# Side-chain changes in a minibinder against a Mut7-C RNAse domain-containing protein

The target is a Mut7-C RNAse domain-containing protein from Nitrososphaerota.

Target sequence: MSQNNEDLEEKKLLGSGGYAIAKLTEDEEMKANLGVPHLFLGNVGRLAEDRFLRYYCNKCGKEHDGWPLLIYEVPNEEIAENVILVEKGEYRCRDCNNTIAQYRKFSQ

Starting binder: QNANFDTKNKSYRDDAEFIASQSNYYLMMGGKDEFLFRLIVAQFKALMERTIGGDKILSELEKIEDKKDKTRFILNIAMEILSQ

This is the structural model for those sequences.
């Protein structure tokens, strides 16, 4: 199921503070939207800015062109044996700094 | 359940959201991703360690042997947190 790799399509990436419209593979969309929206699982993590087309901020109440601001850290913190939190990030509205969505990236 | 979840704390709710999403993904994909399972359990243990009554929840979790059943238990608790 994860082998349909290079076909990017315009998809909605849901977050707790809004949404983004971004170019995603089918696998990326599934990983991003399963369960609780706004999270990237596994190796989806940070998306390149040119993957984003526009985003909606529920605090501003409007859609913005382009990508939301990315703020991230690289803690490299072992949270359990052989499970390292490598990176964590938030996508924020460029106008009002409201958090649109979050991600966490782990290593084995 | 006698736990007191810290549901107004953003960090606490964010952790529950990650756990729920990962748990749902694990189950939907057939419960075969061993790294994802370890990740879910590690995050849940950390969340319960900062939860009043969380030690009892972890004791109940340890009684469950099947990984899918453990993950369903975890998902149910995470969704309860998010429902508050």
């Amino acid at each position: 199921m994860s082998q349909n790799n290079e076909d990017l399509e315009e998809k909605k990436l849901l977050g707790s503070g809004g949404y983004a419209i971004a170019k995603l593979t089918e696998d990326e969309e599934m990983k991003a939207n399963l369960g609780v929206p706004h999270l990237f699982l596994g190796n989806v993590g940070r998306l390149a800015e040119d993957r984003f087309l526009r985003y909606y901020c529920n605090k501003c109440g409007k859609e913005h062109d382009g990508w939301p601001l990315l703020i991230y850290e690289v803690p490299n913190e072992e949270i359990a044996e052989n499970v390292i939190l490598v990176e964590k990030g938030e996508y924020r509205c460029r106008d009002c700094n409201n958090t649109i969505a979050q991600y966490r990236k782990f290593s084995q | 359940q006698n736990a007191n979840f810290d549901t107004k704390n953003k960090s606490y709710r964010d952790d529950a959201e990650f756990i729920a999403s990962q748990s749902n993904y694990y189950l939907m994909m057939g419960g075969k991703d061993e790294f994802l399972f370890r990740l879910i359990v590690a995050q849940f243990k950390a969340l319960m360690e900062r939860t009043i009554g969380g030690d009892k929840i972890l004791s109940e979790l340890e009684k469950i042997e099947d990984k899918k059943d453990k993950t369903r238990f975890i998902l149910n608790i995470a969704m309860e947190i998010l429902s508050q």

Every structure and binding outcome here is a computational prediction, not an experimental measurement.

## The contacts with target Ala80, Arg104 and Phe106

The starting binder is our first template, the design on which changes are made and against which they are judged. The first trial changes its alanine 42 to leucine, on helix 2, where the alanine just grazes target Ala80. The calculation disfavors this. No reliable bound structure emerges, so we can only suspect that leucine needs more room than the site offers.

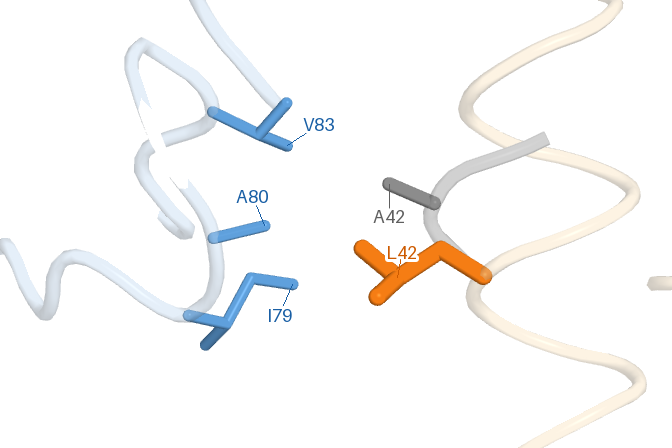
Binder alanine 42 to leucine beside target Ile79, Ala80 and Val83, with the old side chain gray, the new one orange and target residues blue. Only one of the repeated predictions is pictured each time, with dashes for its possible hydrogen bonds; the text goes by what most predictions agree on, which may be fewer bonds.

On helix 1, the next trial changes aspartate 15 to tryptophan, replacing a salt bridge partner of target Arg104. The predicted loss is large. The binder can no longer be placed with confidence, plausibly because a neutral ring cannot balance the arginine's charge as a carboxylate does.

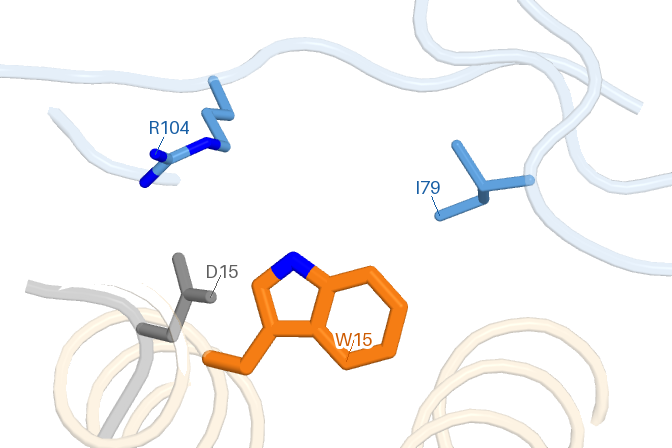
Binder aspartate 15 to tryptophan, with target Ile79 and Arg104.

Three changes then come together: lysine 10 to asparagine, asparagine 24 to phenylalanine and phenylalanine 35 to asparagine. In the template, Lys10 pairs with target Glu90, Asn24 rests against target Gly35, and Phe35 lies among target Val83, Phe106, Ser107 and Gln108. The variant is a far poorer predicted binder. Its placement is uncertain, and with a charge pair and an aromatic contact removed at once, we cannot divide the blame.

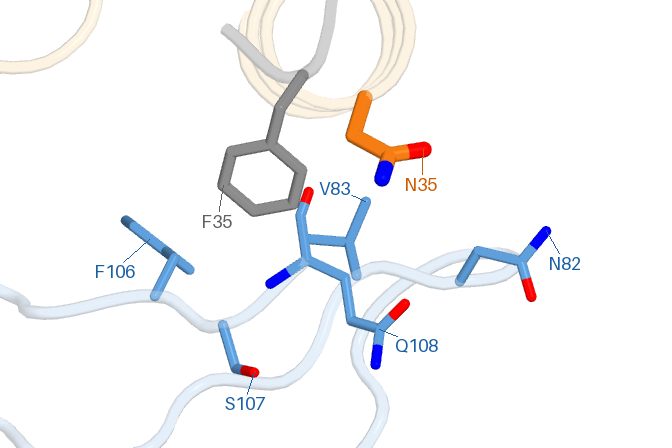
Binder phenylalanine 35 to asparagine, near target Val83, Phe106, Ser107 and Gln108.

## Around target Ser16, Glu77 and Phe106

This trial combines glutamate 17 to arginine, methionine 29 to glutamine and alanine 46 to arginine. Binder Glu17 only brushes target Ser16, His38 and Leu39, while the other two make no consistent contact. The result is a large predicted gain, and the variant becomes the template.

Binder Arg46 now forms a salt bridge with target Glu77 and lies against target Ile79. Arg17 meets target Ser16 and Phe40, and Gln29 just reaches target Leu34. Elsewhere, binder Leu39 picks up target Val83, while binder Ser21 leaves target Val36. Arg46 is an attractive explanation, since its charged tip and aliphatic stem suit an acid beside a hydrophobic residue, but it is never tested alone.

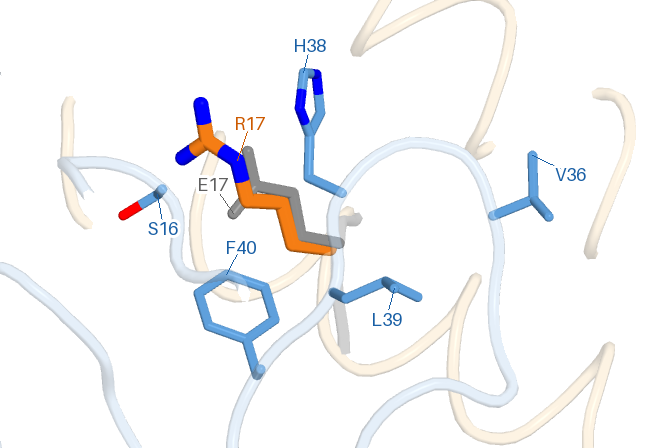
Binder glutamate 17 to arginine, with target Ser16, His38, Leu39 and Phe40.

On the new template, phenylalanine 35 to asparagine is tried by itself. The ring still sits among target Val83, Phe106, Ser107 and Gln108. The modelled interaction gets much weaker. There is no dependable complex to inspect, but a small amide is probably a poor substitute for a broad nonpolar ring beside valine and phenylalanine.

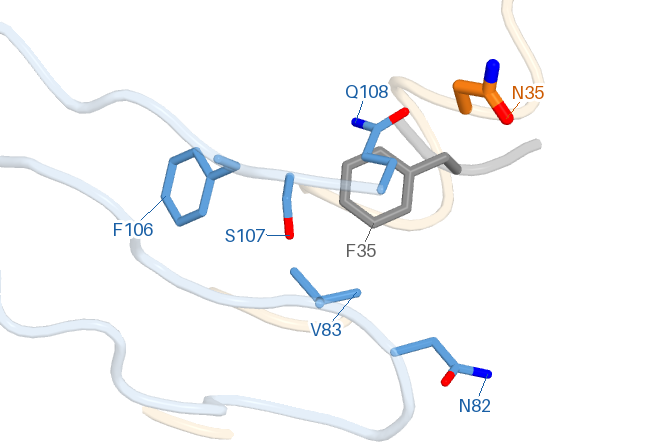
Binder phenylalanine 35 to asparagine, with target Asn82, Val83 and Phe106 through Gln108.

Next comes arginine 17 to glutamine, where the arginine leans on target Ser16 and Phe40. This is expected to hurt. Glutamine makes only a glancing contact with target His38, suggesting that arginine's reach or charge supplies part of the earlier gain.

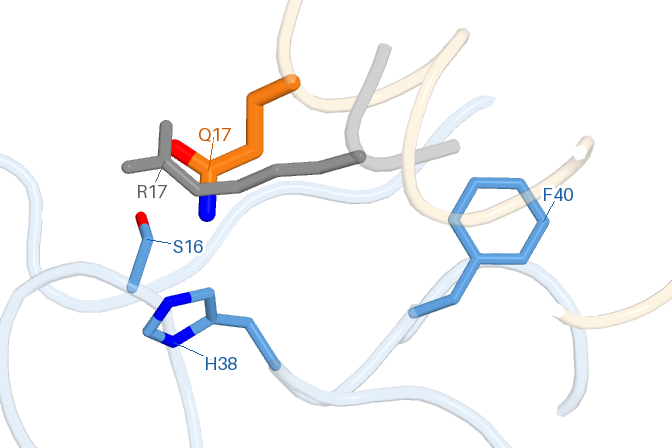
Binder arginine 17 to glutamine, beside target Ser16, His38 and Phe40.

## Along the target strand from Gln102 to Phe106

Changing aspartate 15 to tyrosine returns us to the salt bridge with target Arg104. The calculation strongly disfavors it and gives no trustworthy placement. Tyrosine and tryptophan both remove the charge and add bulk, so either effect could be responsible.

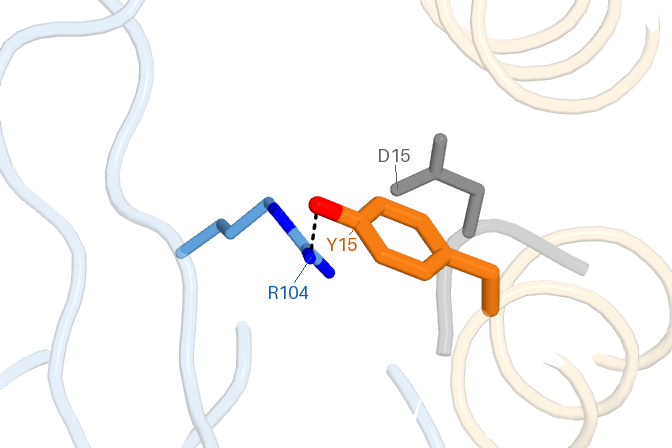
Binder aspartate 15 to tyrosine, opposite target Arg104.

The following trial changes aspartate 14 to serine, aspartate 15 to glycine and glutamine 43 to methionine. Binder Asp14 hydrogen-bonds to target Gln102, though it sits near the like charge of target Glu90. Asp15 pairs with target Arg104, and Gln43 rests on target Phe106. Together the changes bring a large predicted loss, and the binding geometry is unresolved. Glycine adds no bulk, which fits a need for the charge at position 15, although the accompanying changes cloud that reading.

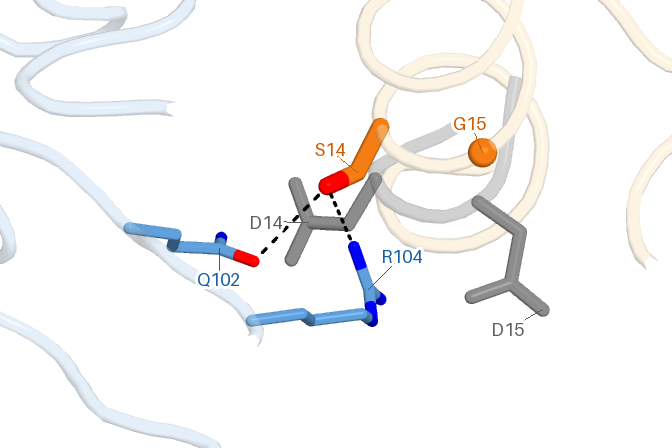
Binder aspartate 14 to serine and aspartate 15 to glycine, with target Gln102 and Arg104.

On helix 2, leucine 39 to isoleucine alters a side chain touching target Val83 and Phe106. The variant is a better predicted binder and is carried forward as the template. Ile39 itself keeps only target Phe106, but its neighbors gain: Arg38 hydrogen-bonds to target Gln108, Ala42 meets target Val83, and Gln43 hydrogen-bonds to target Arg104. Moving the branch point closer to the backbone may let the surrounding helix seat more snugly.

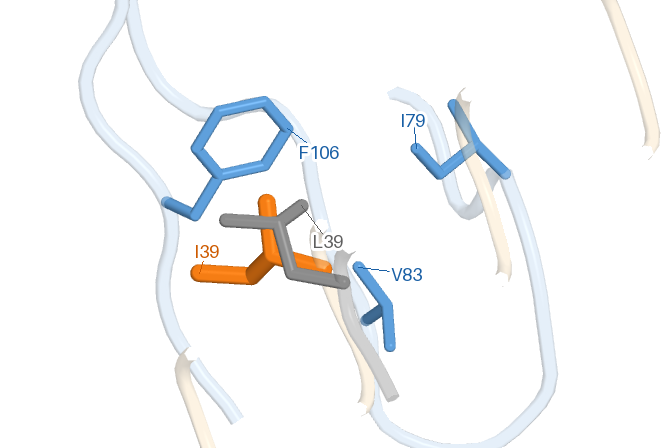
Binder leucine 39 to isoleucine, among target Ile79, Val83 and Phe106.

## Helix 1 and the target loops

Another trial joins lysine 10 to tyrosine, serine 21 to threonine and alanine 42 to tryptophan. In the template, Lys10 pairs with target Glu90, Ser21 hydrogen-bonds to target Asn43 through both backbone and side chain, and Ala42 fits against target Ile79 and Val83. The modelled interaction gets weaker.

The binder shifts on the target. Tyr10 lies against target Ser16, Gly17 and Asn98, Thr21 skims target Asn33, Leu34 and Leu39, and Trp42 contacts target Ile79 and Phe106. Binder Asp14 trades target Gln102 for Ser16, and the backbone of binder Ser11 bonds to that glutamine instead. Binder Phe18 loses target Gly42, and binder Asn24 loses its bond to the backbone of target Leu34. The bulky tryptophan may force this rearrangement, but the trial does not isolate it.

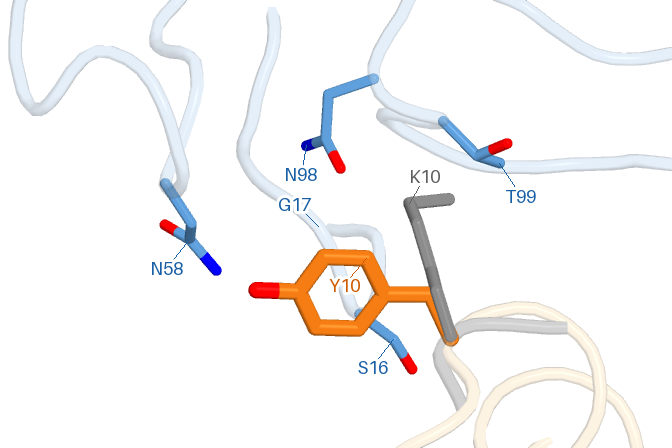
Binder lysine 10 to tyrosine, with the old binder superposed on the new pose, near target Ser16, Gly17 and Asn98.

Serine 21 to tyrosine, made alone, again replaces the hydrogen-bonding partner of target Asn43. It is disfavored by the calculation. The tyrosine bonds to the backbone of target Lys31 and spreads over target Lys31, Leu34, Val36, Leu39 and Gly42. However, the bonds to Asn43 disappear, binder Tyr25 also parts from that residue, and binder Phe18 leaves target Gly42. The added surface apparently does not repay the contacts it displaces.

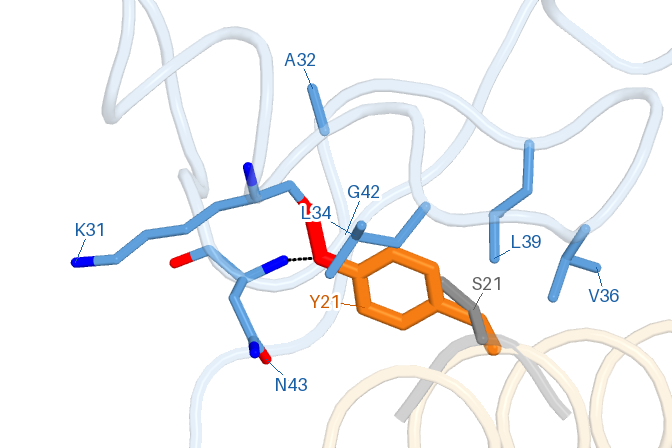
Binder serine 21 to tyrosine, with target Lys31, Leu34, Val36, Leu39, Gly42 and Asn43.

## Helix 2 and the aromatic contacts

Arginine 38 to threonine changes the binder residue that hydrogen-bonds to target Gln108. A predicted loss follows. Threonine settles against target Val83, while binder Phe35 and Ala42 both lose touch with that valine. It seems too short to keep the hydrogen bond and may disturb its neighbors' packing.

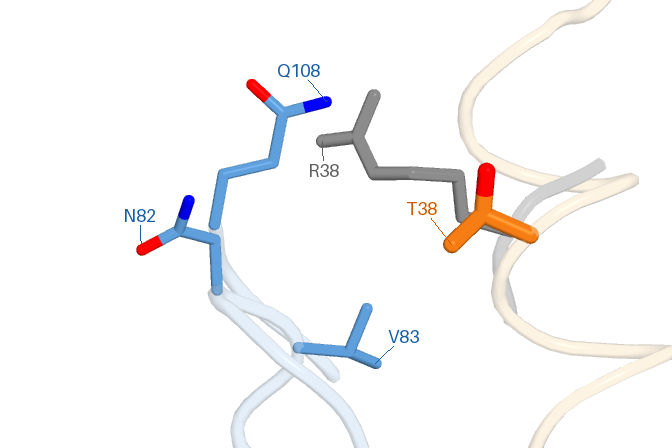
Binder arginine 38 to threonine, near target Asn82, Val83 and Gln108.

Phenylalanine 35 to tyrosine adds a hydroxyl to the ring lying among target Val83, Phe106, Ser107 and Gln108. This is expected to hurt a great deal. Tyr35 hydrogen-bonds to the backbone and side chain of target Ser107 and still touches Gln108, but gives up Val83 and Phe106. Binder Arg38 also switches from target Gln108 to the backbone of target Asn82. As with asparagine here, the likely cost is nonpolar packing, which the new hydrogen bonds do not appear to offset.

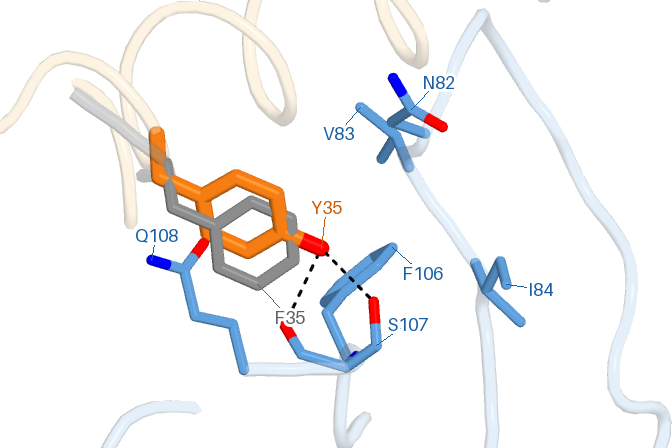
Binder phenylalanine 35 to tyrosine, with target Asn82, Val83, Phe106, Ser107 and Gln108.

The next trial combines aspartate 15 to tryptophan, phenylalanine 18 to leucine and phenylalanine 35 to threonine. Binder Phe18 spans target Leu39, Gly42, Gln102, Tyr103 and Arg104, while Asp15 holds its salt bridge and Phe35 its patch around target Phe106. We get a much poorer predicted binder, with no convincing bound arrangement. Since other trials already show positions 15 and 35 to be sensitive, this says little about the leucine.

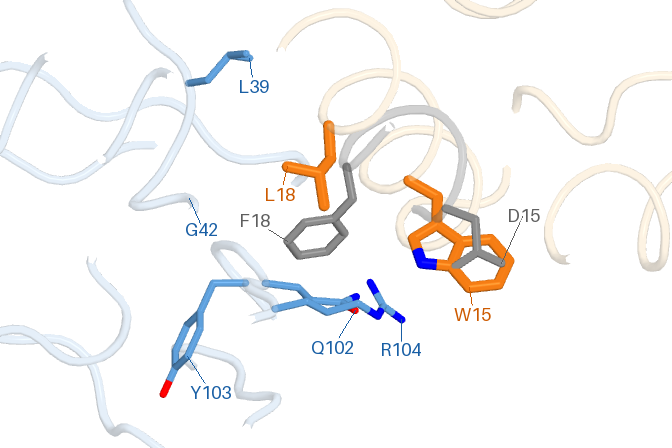
Binder phenylalanine 18 to leucine and aspartate 15 to tryptophan, with target Leu39, Gly42 and Gln102 through Arg104.

Glutamine 43 to leucine replaces a side chain that both hydrogen-bonds to target Arg104 and rests on target Phe106. The modelled interaction weakens. Leucine touches target Ile79 and Phe106 but cannot make the hydrogen bond. On helix 1, binder Asp14 gains packing with target Gln102 and binder Arg17 with target Ser16 and Phe40, yet binder Phe18 loses target Leu39, Gly42 and Gln102. The glutamine's polar link may help keep both helices positioned.

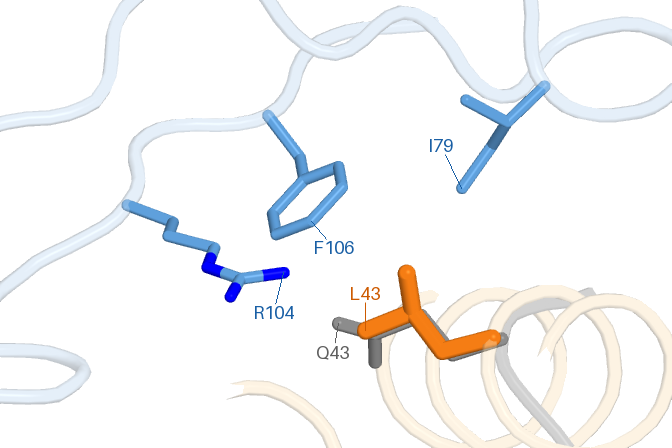
Binder glutamine 43 to leucine, beside target Ile79, Arg104 and Phe106.

Phenylalanine 18 to valine, phenylalanine 35 to isoleucine and alanine 42 to isoleucine are tried together. The rings occupy their patches around target Tyr103 and Phe106, respectively, and the alanine meets target Ile79 and Val83. The combination is strongly disfavored by the calculation, and no well-defined complex results. Lost aromatic surface, crowding at position 42 and the lower helix propensity of beta-branched residues could all contribute.

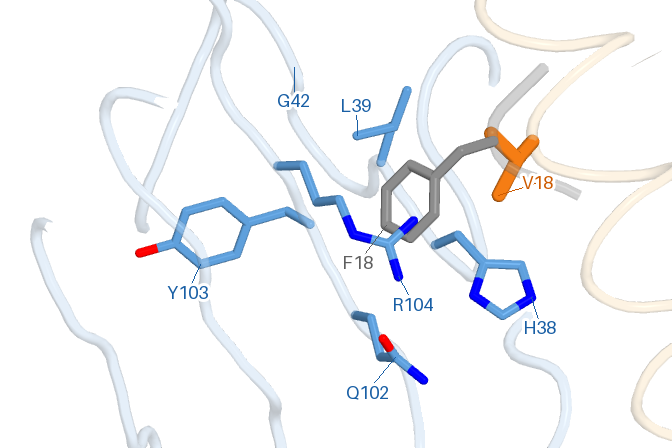
Binder phenylalanine 18 to valine, with target Leu39, Gly42, Gln102, Tyr103 and Arg104.

## The interface as a whole

The best predicted binder of the series carries glutamate 17 to arginine, methionine 29 to glutamine, leucine 39 to isoleucine and alanine 46 to arginine. The calculation strongly favors it over the start and models its interface with confidence.

Final binder: QNANFDTKNKSYRDDARFIASQSNYYLMQGGKDEFLFRIIVAQFKRLMERTIGGDKILSELEKIEDKKDKTRFILNIAMEILSQ

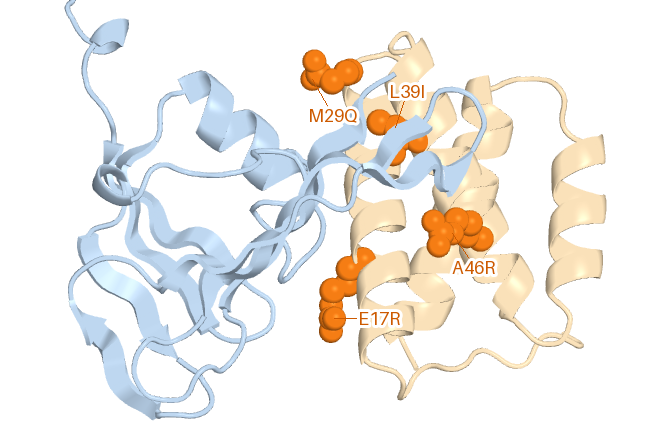
The final complex, with the target pale blue, the binder pale orange and side chains that differ from the start as orange spheres.

On binder helix 1, the predictions favor aspartate at 15 facing target Arg104 and a small, polar serine at 21 facing target Asn43. The best design also keeps Lys10 against target Glu90, Asp14 against target Gln102, and Phe18 between a target loop and strand, though these are changed only in combinations. Arginine is preferred to glutamine at 17, even though it is not among the final model's clear contacts.

On helix 2, they favor phenylalanine at 35, isoleucine at 39 and a small alanine at 42 against the nonpolar surface of target Ile79, Val83 and Phe106. Long polar side chains complete that face: Arg38 reaches target Gln108, Gln43 reaches target Arg104 and, on less direct evidence of benefit, Arg46 pairs with target Glu77.

The predictions argue against aromatic replacements at binder position 15, polar groups at 35, extra bulk at 21 or 42, and giving up the hydrogen bonds at 38 or 43 for local packing.